# Fitting an antibody to the strands and loops of an SHSP domain

A glutamate on a surface strand marked this site on an SHSP domain-containing protein from Acidobacteriota. Small serines followed it along the strand, with acidic loops at one end and a short helix at the other.

Target sequence: MPVNRRLRPSQRLWCPAADVYRTNDGWIVKVDLAGVNAEDIEVSLSDRTLVISGVRRDASCGEGVTTYRLEITYSRFEKAIRFPCNIEDAHLARDYRDGLLILHLRRSNTEDCD

Starting antibody Fv: VH: QVQLQESGPGLVKPSETLSLTCTVSGFSLTFFSTHWVRQAPGKGLEWLGVISPSGETKYNTPFTSRLTISVDTSKNQFSLKLSSVTAADTAVYYCARENDGYLRHWGQGTLVTVSS VL: EIVLTQSPDFQSVTPKEKVTITCRASQSVEEDLHWYQQKPDQSPKLLIKHVTELMSGIPSRFSGSGSGTDFTLTINSLEAEDAATYYCQQGYSKPFTFGQGTKLEIK

Folding the sequences together gives this model.
Amino acid sequence: MPVNRRLRPSQRLWCPAADVYRTNDGWIVKVDLAGVNAEDIEVSLSDRTLVISGVRRDASCGEGVTTYRLEITYSRFEKAIRFPCNIEDAHLARDYRDGLLILHLRRSNTEDCD
Amino acid sequence: QVQLQESGPGLVKPSETLSLTCTVSGFSLTFFSTHWVRQAPGKGLEWLGVISPSGETKYNTPFTSRLTISVDTSKNQFSLKLSSVTAADTAVYYCARENDGYLRHWGQGTLVTVSS
Amino acid sequence: EIVLTQSPDFQSVTPKEKVTITCRASQSVEEDLHWYQQKPDQSPKLLIKHVTELMSGIPSRFSGSGSGTDFTLTINSLEAEDAATYYCQQGYSKPFTFGQGTKLEIK
Repeated sequence: MPVNRRLRPSQRLWCPAADVYRTNDGWIVKVDLAGVNAEDIEVSLSDRTLVISGVRRDASCGEGVTTYRLEITYSRFEKAIRFPCNIEDAHLARDYRDGLLILHLRRSNTEDCD
Repeated sequence: QVQLQESGPGLVKPSETLSLTCTVSGFSLTFFSTHWVRQAPGKGLEWLGVISPSGETKYNTPFTSRLTISVDTSKNQFSLKLSSVTAADTAVYYCARENDGYLRHWGQGTLVTVSS
Repeated sequence: EIVLTQSPDFQSVTPKEKVTITCRASQSVEEDLHWYQQKPDQSPKLLIKHVTELMSGIPSRFSGSGSGTDFTLTINSLEAEDAATYYCQQGYSKPFTFGQGTKLEIK
């Protein structure tokens, strides 16, 4: 039997885990989006904020089953990451493989960093 | 769901100021840059300008002297003012939300006619 | 300012045939080239972002290719509902710019 866990309202929404790395000419962002279709992932850059958003759809077992333990969140998601530098004009390259989103933000605009 | 809706007068007299408001829902203006685009009847799309969450603007070159875009994030609204209008400013005006260099979500558009 | 020139301006096409629309930029826009479809009395609809990335809900008969200055939108096996005007748009630098549009009609 699953352990009964107390859920706060904010914990009912999926907030993907992310790592951020600084590089010589910008940033690398890694986001764990296991189970998300690439076409359902959207990215936005504005001022100092990167937003990764989308939906994780439940396309699994539908017929002839009863639930026993459910821990994976299938919902909309939105991850906002604020940078110490303005990223508005950064050039974004993205790769999505094995449920891991890799974003390369490339622009050497270090003069306007906090 | 993300929605944008233009509002404002459909008729404006020549030499006056065209004023439009875009009301948004389903997202926060604190995280997204928003744009105005217009389309004269039977013509192509013309980018007018953008405003960032911080209030910084960029305008298409022909409009720099006449165009003002502003944002009120607490009201979920951003606006357009275009001064000294002529018949050439008759168009459908769209507001739109940018993601990464593309305009993902658009309002339905509002026709503004400049006529005496 | 980056000028985008589409070709052709207009094309009348038989259903089920392949359609190719080109967009040429006056300078490199790298991969920041996007395609929109607009039907009469409707807002533009994003079809493809970043040259090749098909938006959710857009039929797989649409595809995009190219890089730098030369880009192509392809419709394999045209359907009647594809009659519309198509625009390319660069997001590489402000001001953003659109191509002049390509109107497709069904014969």

Residues are numbered sequentially along each chain, without an antibody numbering scheme. All structures and binding outcomes here were predicted, and none was checked by experiment.

In the starting model, heavy-chain Asp100 paired backbone to backbone with target Val43. CDR-H1 and CDR-H2 lay around target Ser46 and Asp47, while light-chain Tyr92 rested against target His91. Each variant was built from and compared with the best design so far, called the current lead.

## The heavy chain along the target's strands

The first variant carried heavy-chain S33D in CDR-H1, where the serine hydrogen-bonded to target Ser46 and Glu88. With this edit in place, the antibody was predicted to bind far more loosely. The model gave no reliable placement for the complex. Aspartate probably brought an unwelcome negative charge toward target Glu88, where a neutral hydroxyl could donate a hydrogen bond.

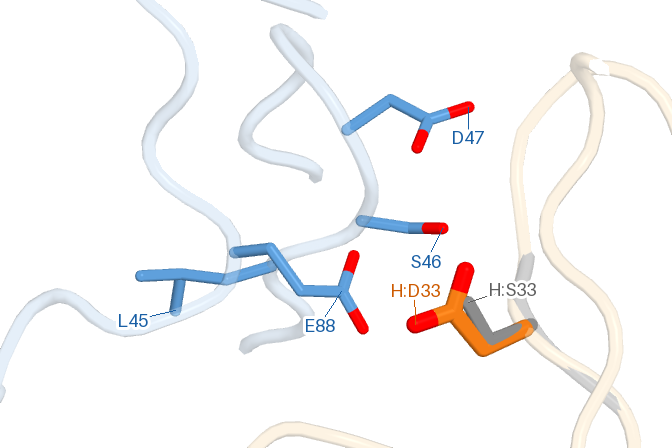
Heavy-chain S33D is laid onto the earlier pose, with the old side chain gray, the new one orange, and target Leu45, Ser46, Asp47 and Glu88 blue. In every panel, a dashed line is a polar contact in that particular model; the text counts only contacts that most of the models share.

Heavy-chain N99A shortened a CDR-H3 residue that hydrogen-bonded to the strand's glutamate, target Glu42. In silico, the edit raised affinity, and this variant became the current lead. Alanine packed against Glu42, whose salt bridge passed from heavy-chain Arg104 to heavy-chain Arg97, and light-chain Ser56 reached target Glu39. The smaller side chain may have let the glutamate find a better charged partner, repaying the lost hydrogen bond.

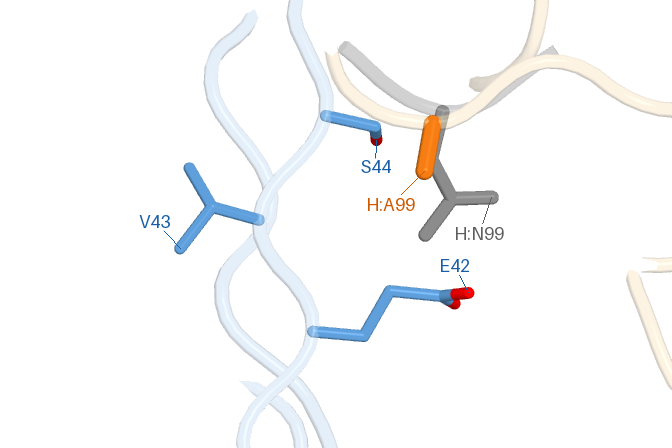
Heavy-chain N99A is shown with target Glu42, Val43 and Ser44.

Heavy-chain F31T replaced a CDR-H1 ring that lay against target Thr49 and Val51. Predicted binding was impaired, and the current lead kept its phenylalanine. Threonine only grazed target Ser46 and Val51, suggesting that in this setting it gave up nonpolar packing and received little in return.

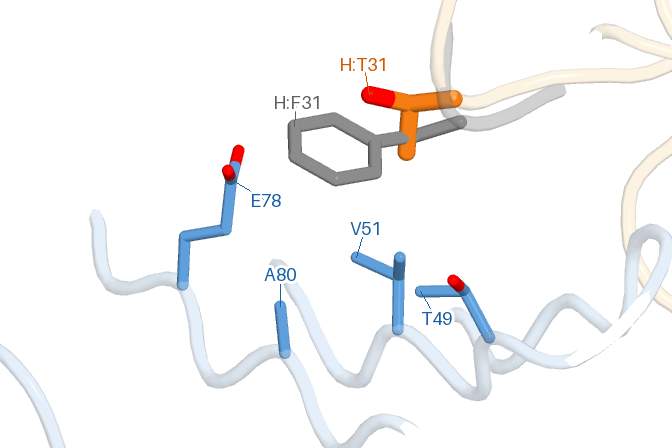
Heavy-chain F31T appears beside target Thr49, Val51, Glu78 and Ala80.

Heavy-chain Y102W enlarged a CDR-H3 residue that had only glancing contact with target Glu42 and Val43. The computed verdict was a large loss of binding, and no dependable pose emerged. Such light contacts did not explain the size of the loss, although the broader indole ring may have crowded its own loop.

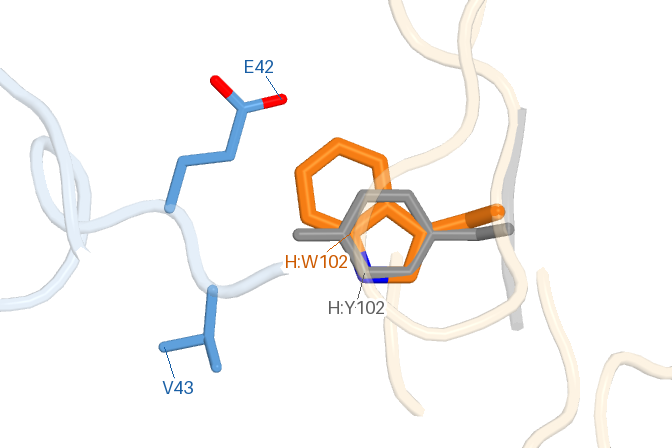
Heavy-chain Y102W is drawn with target Glu42 and Val43.

## CDR-H2 at the target's Asp47 loop

Heavy-chain S54Y put an aromatic ring where serine had hydrogen-bonded to target Asp47 through both backbone and side chain. The calculation returned much weaker binding. No convincing arrangement of the complex was found. Tyrosine also has a hydroxyl, but holds it much farther from the backbone, probably too far for this close approach.

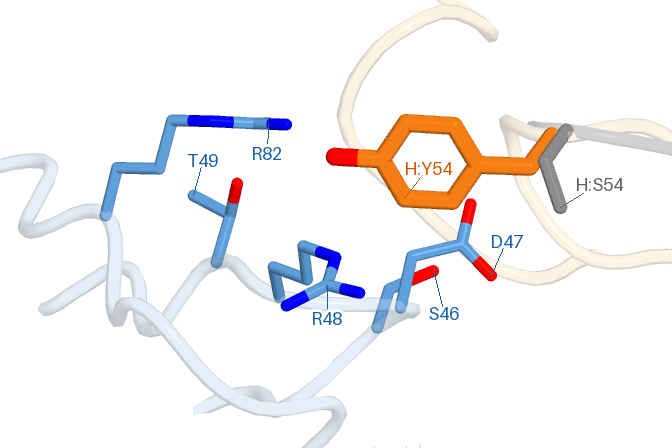
Heavy-chain S54Y is laid onto the earlier pose near target Ser46, Asp47, Arg48, Thr49 and Arg82.

Heavy-chain S54R exchanged the same serine, with its bonds to target Asp47, for a positively charged residue. Once arginine was in place, the modelled antibody bound far more loosely, again without a trustworthy pose. An opposite charge nearby does not ensure a salt bridge: arginine may have been too long, and target Arg48 and Arg82 could have repelled it.

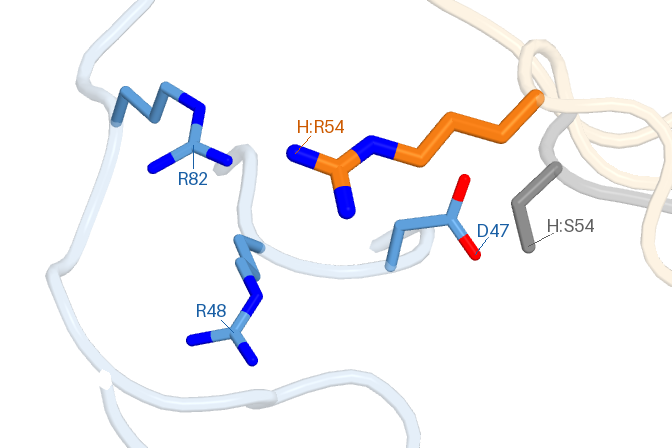
Heavy-chain S54R is shown with target Asp47, Arg48 and Arg82.

## The light chain near target His91 and the helix

Light-chain Y92F removed the hydroxyl from the CDR-L3 tyrosine that leaned on target His91. In silico, affinity fell. Phenylalanine kept no consistent contact with the target, so the hydroxyl may have helped position the ring or extend its reach.

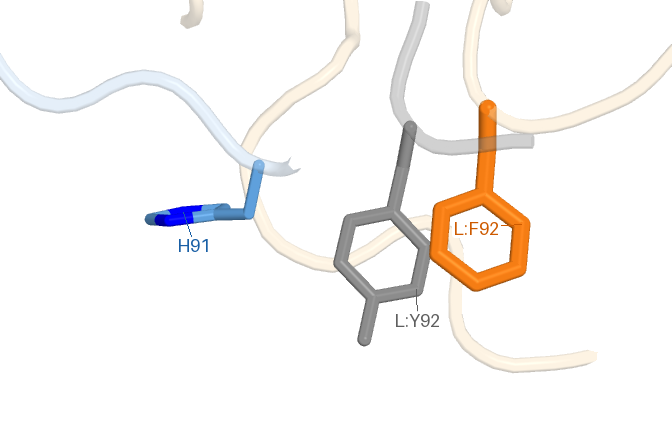
Light-chain Y92F appears next to target His91.

Light-chain L54P altered a CDR-L2 leucine that merely brushed target Glu39. Predicted binding was essentially preserved, and the edit was not carried forward. Proline brushed the same residue, which suggested that this peripheral position contributed little and could tolerate a more constrained backbone.

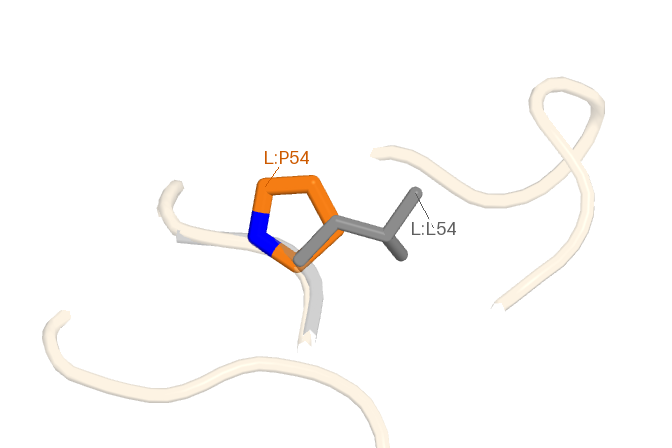
Light-chain L54P is shown with no target residue close enough to draw.

Light-chain Y92H put a smaller, more polar ring in place of the tyrosine against target His91. The prediction was a large loss of binding, and the complex could not be placed with confidence. Taken with the phenylalanine result, this implied that an aromatic ring alone was insufficient and that tyrosine's length and hydroxyl mattered.

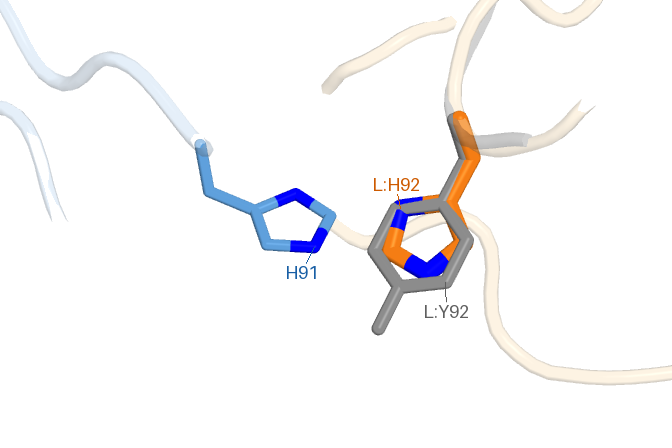
Light-chain Y92H is laid onto the earlier pose beside target His91.

Light-chain E53I made a CDR-L2 position nonpolar, removing a glutamate that formed a salt bridge with target Arg94 in the current lead. Computed binding was tighter, and the edit joined heavy-chain N99A. Isoleucine packed against target Glu39, while light-chain Asp32 took over the bridge to Arg94. Light-chain Lys49 no longer sat close to that arginine's like charge and hydrogen-bonded to the backbone of target Ile41.

Farther away, heavy-chain Asp100 gained packing against target Val43, although heavy-chain Phe31 and Phe32 lost their respective contacts with target Thr49 and Val51. Removing an acid beside the acidic helix probably let the surrounding charges pair more favorably.

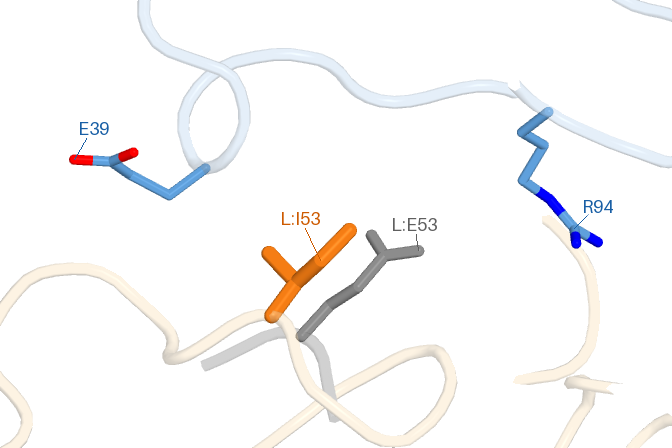
Light-chain E53I is drawn with target Glu39 and Arg94.

## The margins of the heavy-chain loops

Heavy-chain T34W added bulk at a CDR-H1 position that made no lasting contact with the target. With tryptophan adopted, the antibody was predicted to bind more tightly, and this became the current lead. The new residue had no steady contact either, but heavy-chain Phe31 regained target Thr49 while heavy-chain Pro53 lost its packing against target Ser46. The benefit was presumably indirect, perhaps through support of the loop from within the antibody.

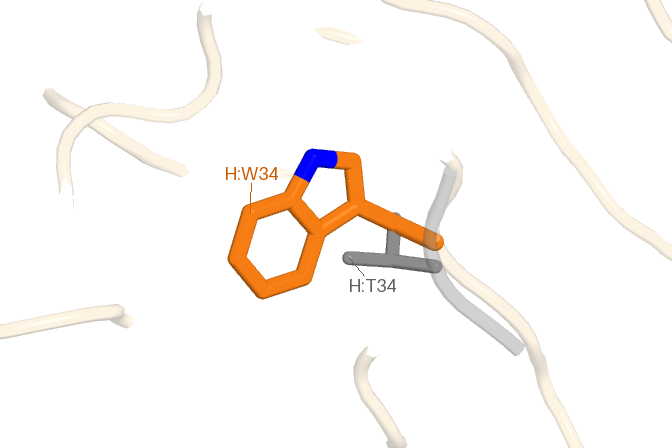
Heavy-chain T34W is shown with no target residue near enough to include.

Heavy-chain E56R reversed the charge of a CDR-H2 glutamate lying near the similarly charged target Asp47. In silico, affinity hardly moved, and the current lead stayed as it was. Arginine formed a salt bridge with target Glu88, but that residue lost its bridge to light-chain Lys94 and its hydrogen bond to heavy-chain Ser33. The new pairing seemed to replace existing ones with little net benefit.

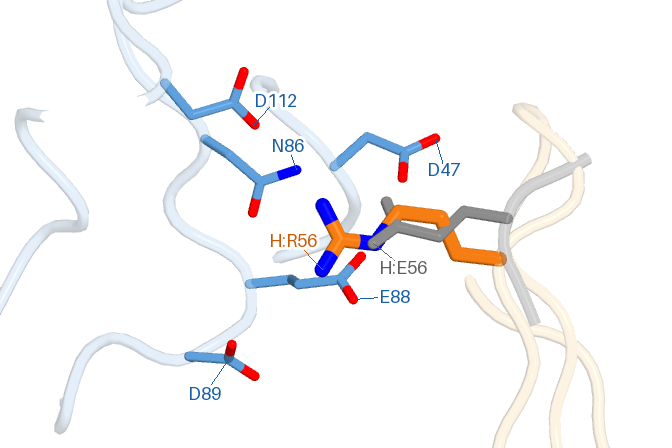
Heavy-chain E56R appears among target Asp47, Asn86, Glu88, Asp89 and Asp112.

Heavy-chain R104G removed a CDR-H3 side chain that by now only skimmed target Glu42. Modelled binding was roughly preserved, and the edit was left out. Glycine made no stable contact. Elsewhere, new packing, including heavy-chain Phe32 against target Glu42, may have offset lost polar contacts to target Ser46 and Glu88. The arginine was probably dispensable because heavy-chain Arg97 had taken over its salt bridge.

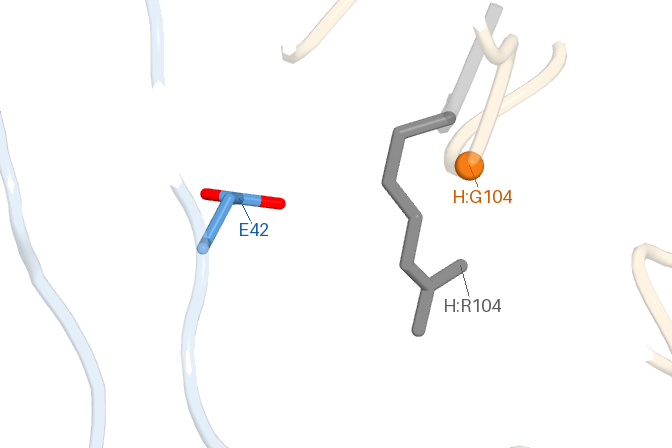
Heavy-chain R104G is drawn with target Glu42.

## CDR-H1 and CDR-H2 over target Ser44 and Ser46

Heavy-chain F31T came up again, now in a design that also carried light-chain E53I and heavy-chain T34W. As before, the phenylalanine rested on target Thr49 and Val51. The computed call was a gain in binding, and the variant became the current lead. The pose shifted, with threonine packing against target Val51 and its backbone hydrogen-bonding to target Ser44.

Heavy-chain Phe32 and Pro53 settled against target Glu42 and Ser46, respectively. Heavy-chain Ser52 switched its hydrogen bond from target Asp47 to Glu88, and heavy-chain Ser33 gave up its side-chain bonds. The same edit had earlier lowered predicted affinity, so the intervening edits probably made this pose accessible, though neither could be credited alone.

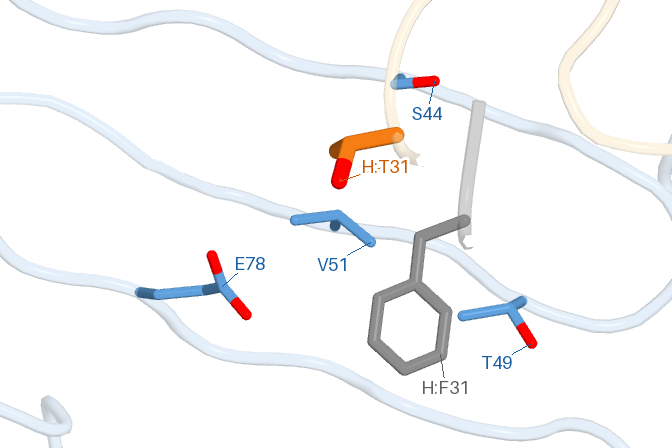
Heavy-chain F31T is shown with target Ser44, Thr49, Val51 and Glu78.

Heavy-chain P53T replaced the CDR-H2 proline that now sat against target Ser46. The calculation gave weaker binding. Threonine hydrogen-bonded to Ser46 through backbone and side chain, but heavy-chain Thr31 lost its bond to target Ser44, Phe32 its packing against target Glu42, and Ser52 its bond to target Glu88. Proline's rigidity had probably supported an arrangement worth more than the new local bonds.

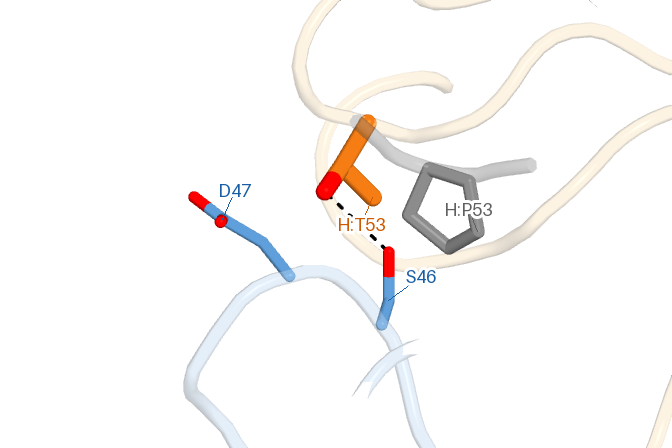
Heavy-chain P53T appears beside target Ser46 and Asp47.

Heavy-chain F32M substituted a flexible side chain for the CDR-H1 ring covering target Glu42 and Ser44. With methionine there, the antibody was expected to bind far more loosely. It packed only against Ser44, while heavy-chain Thr31 lost its hold on target Ser44 and Val51, and heavy-chain Ser54 lost its backbone bond to target Ser46. The flat ring may have braced both loops against the strand.

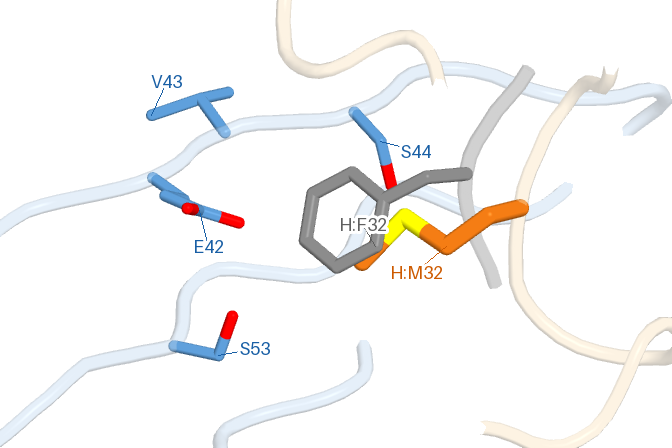
Heavy-chain F32M is drawn with target Glu42, Val43, Ser44 and Ser53.

Heavy-chain S54L changed a serine that, in the shifted pose, hydrogen-bonded to target Ser46 through its backbone and to target Glu88 through its hydroxyl. In silico, affinity dropped sharply. Leucine lay against target Asp47, but heavy-chain Glu56 moved close to that like charge, and CDR-H1 lost contacts with target Glu42, Ser44 and Val51. As with tyrosine and arginine, a larger residue seemed unable to reproduce serine's close polar fit.

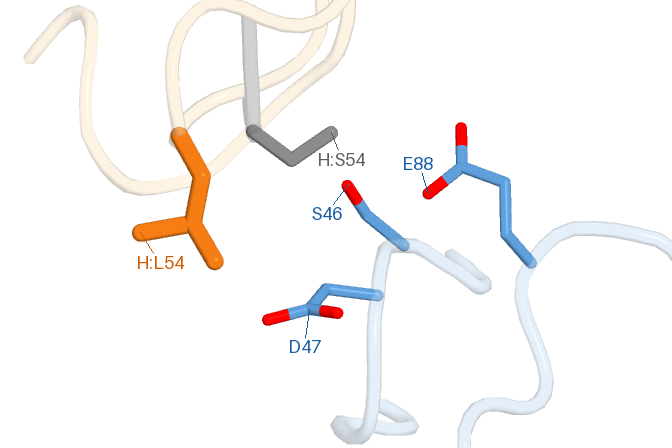
Heavy-chain S54L is shown with target Ser46, Asp47 and Glu88.

## The whole interface

The best design overall combined heavy-chain F31T+T34W+N99A with light-chain E53I. It was predicted to bind far better than the start, and its interface was modelled with confidence.

Final sequence: VH: QVQLQESGPGLVKPSETLSLTCTVSGFSLTTFSWHWVRQAPGKGLEWLGVISPSGETKYNTPFTSRLTISVDTSKNQFSLKLSSVTAADTAVYYCAREADGYLRHWGQGTLVTVSS VL: EIVLTQSPDFQSVTPKEKVTITCRASQSVEEDLHWYQQKPDQSPKLLIKHVTILMSGIPSRFSGSGSGTDFTLTINSLEAEDAATYYCQQGYSKPFTFGQGTKLEIK

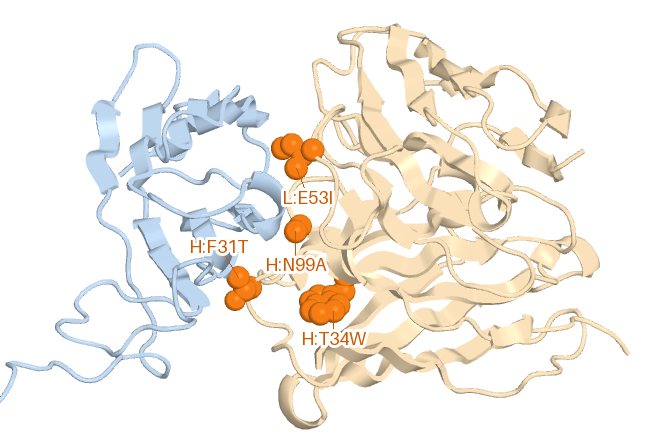
The final complex shows the target in pale blue and the antibody in pale orange, with side chains that differ from the start as orange spheres.

Along the target's central strand, the predictions favored backbone hydrogen bonds and close packing. Heavy-chain Asp100 paired with target Val43, and heavy-chain Thr31 bonded to target Ser44, though threonine helped only in the later background. Target Glu42 was best served by a heavy-chain combination of small Ala99, positive Arg97 and aromatic Phe32, while bulky Trp34 appeared to help indirectly. Around target Ser46 and Glu88, the models preferred compact heavy-chain serines at 52 and 54, with rigid Pro53 between them.

On the light chain, they favored nonpolar Ile53 against the target's helix, Lys49 bonding to the nearby target backbone, acidic Asp32 opposite target Arg94, and Tyr92 against target His91.

The predictions argued against an acid at heavy-chain 33, bulk at heavy-chain 54, tryptophan at heavy-chain 102, and replacing heavy-chain Phe32, heavy-chain Pro53 or light-chain Tyr92. They also gave no reward for an added salt bridge or hydrogen bond in itself, so each new contact had to be weighed against those it displaced.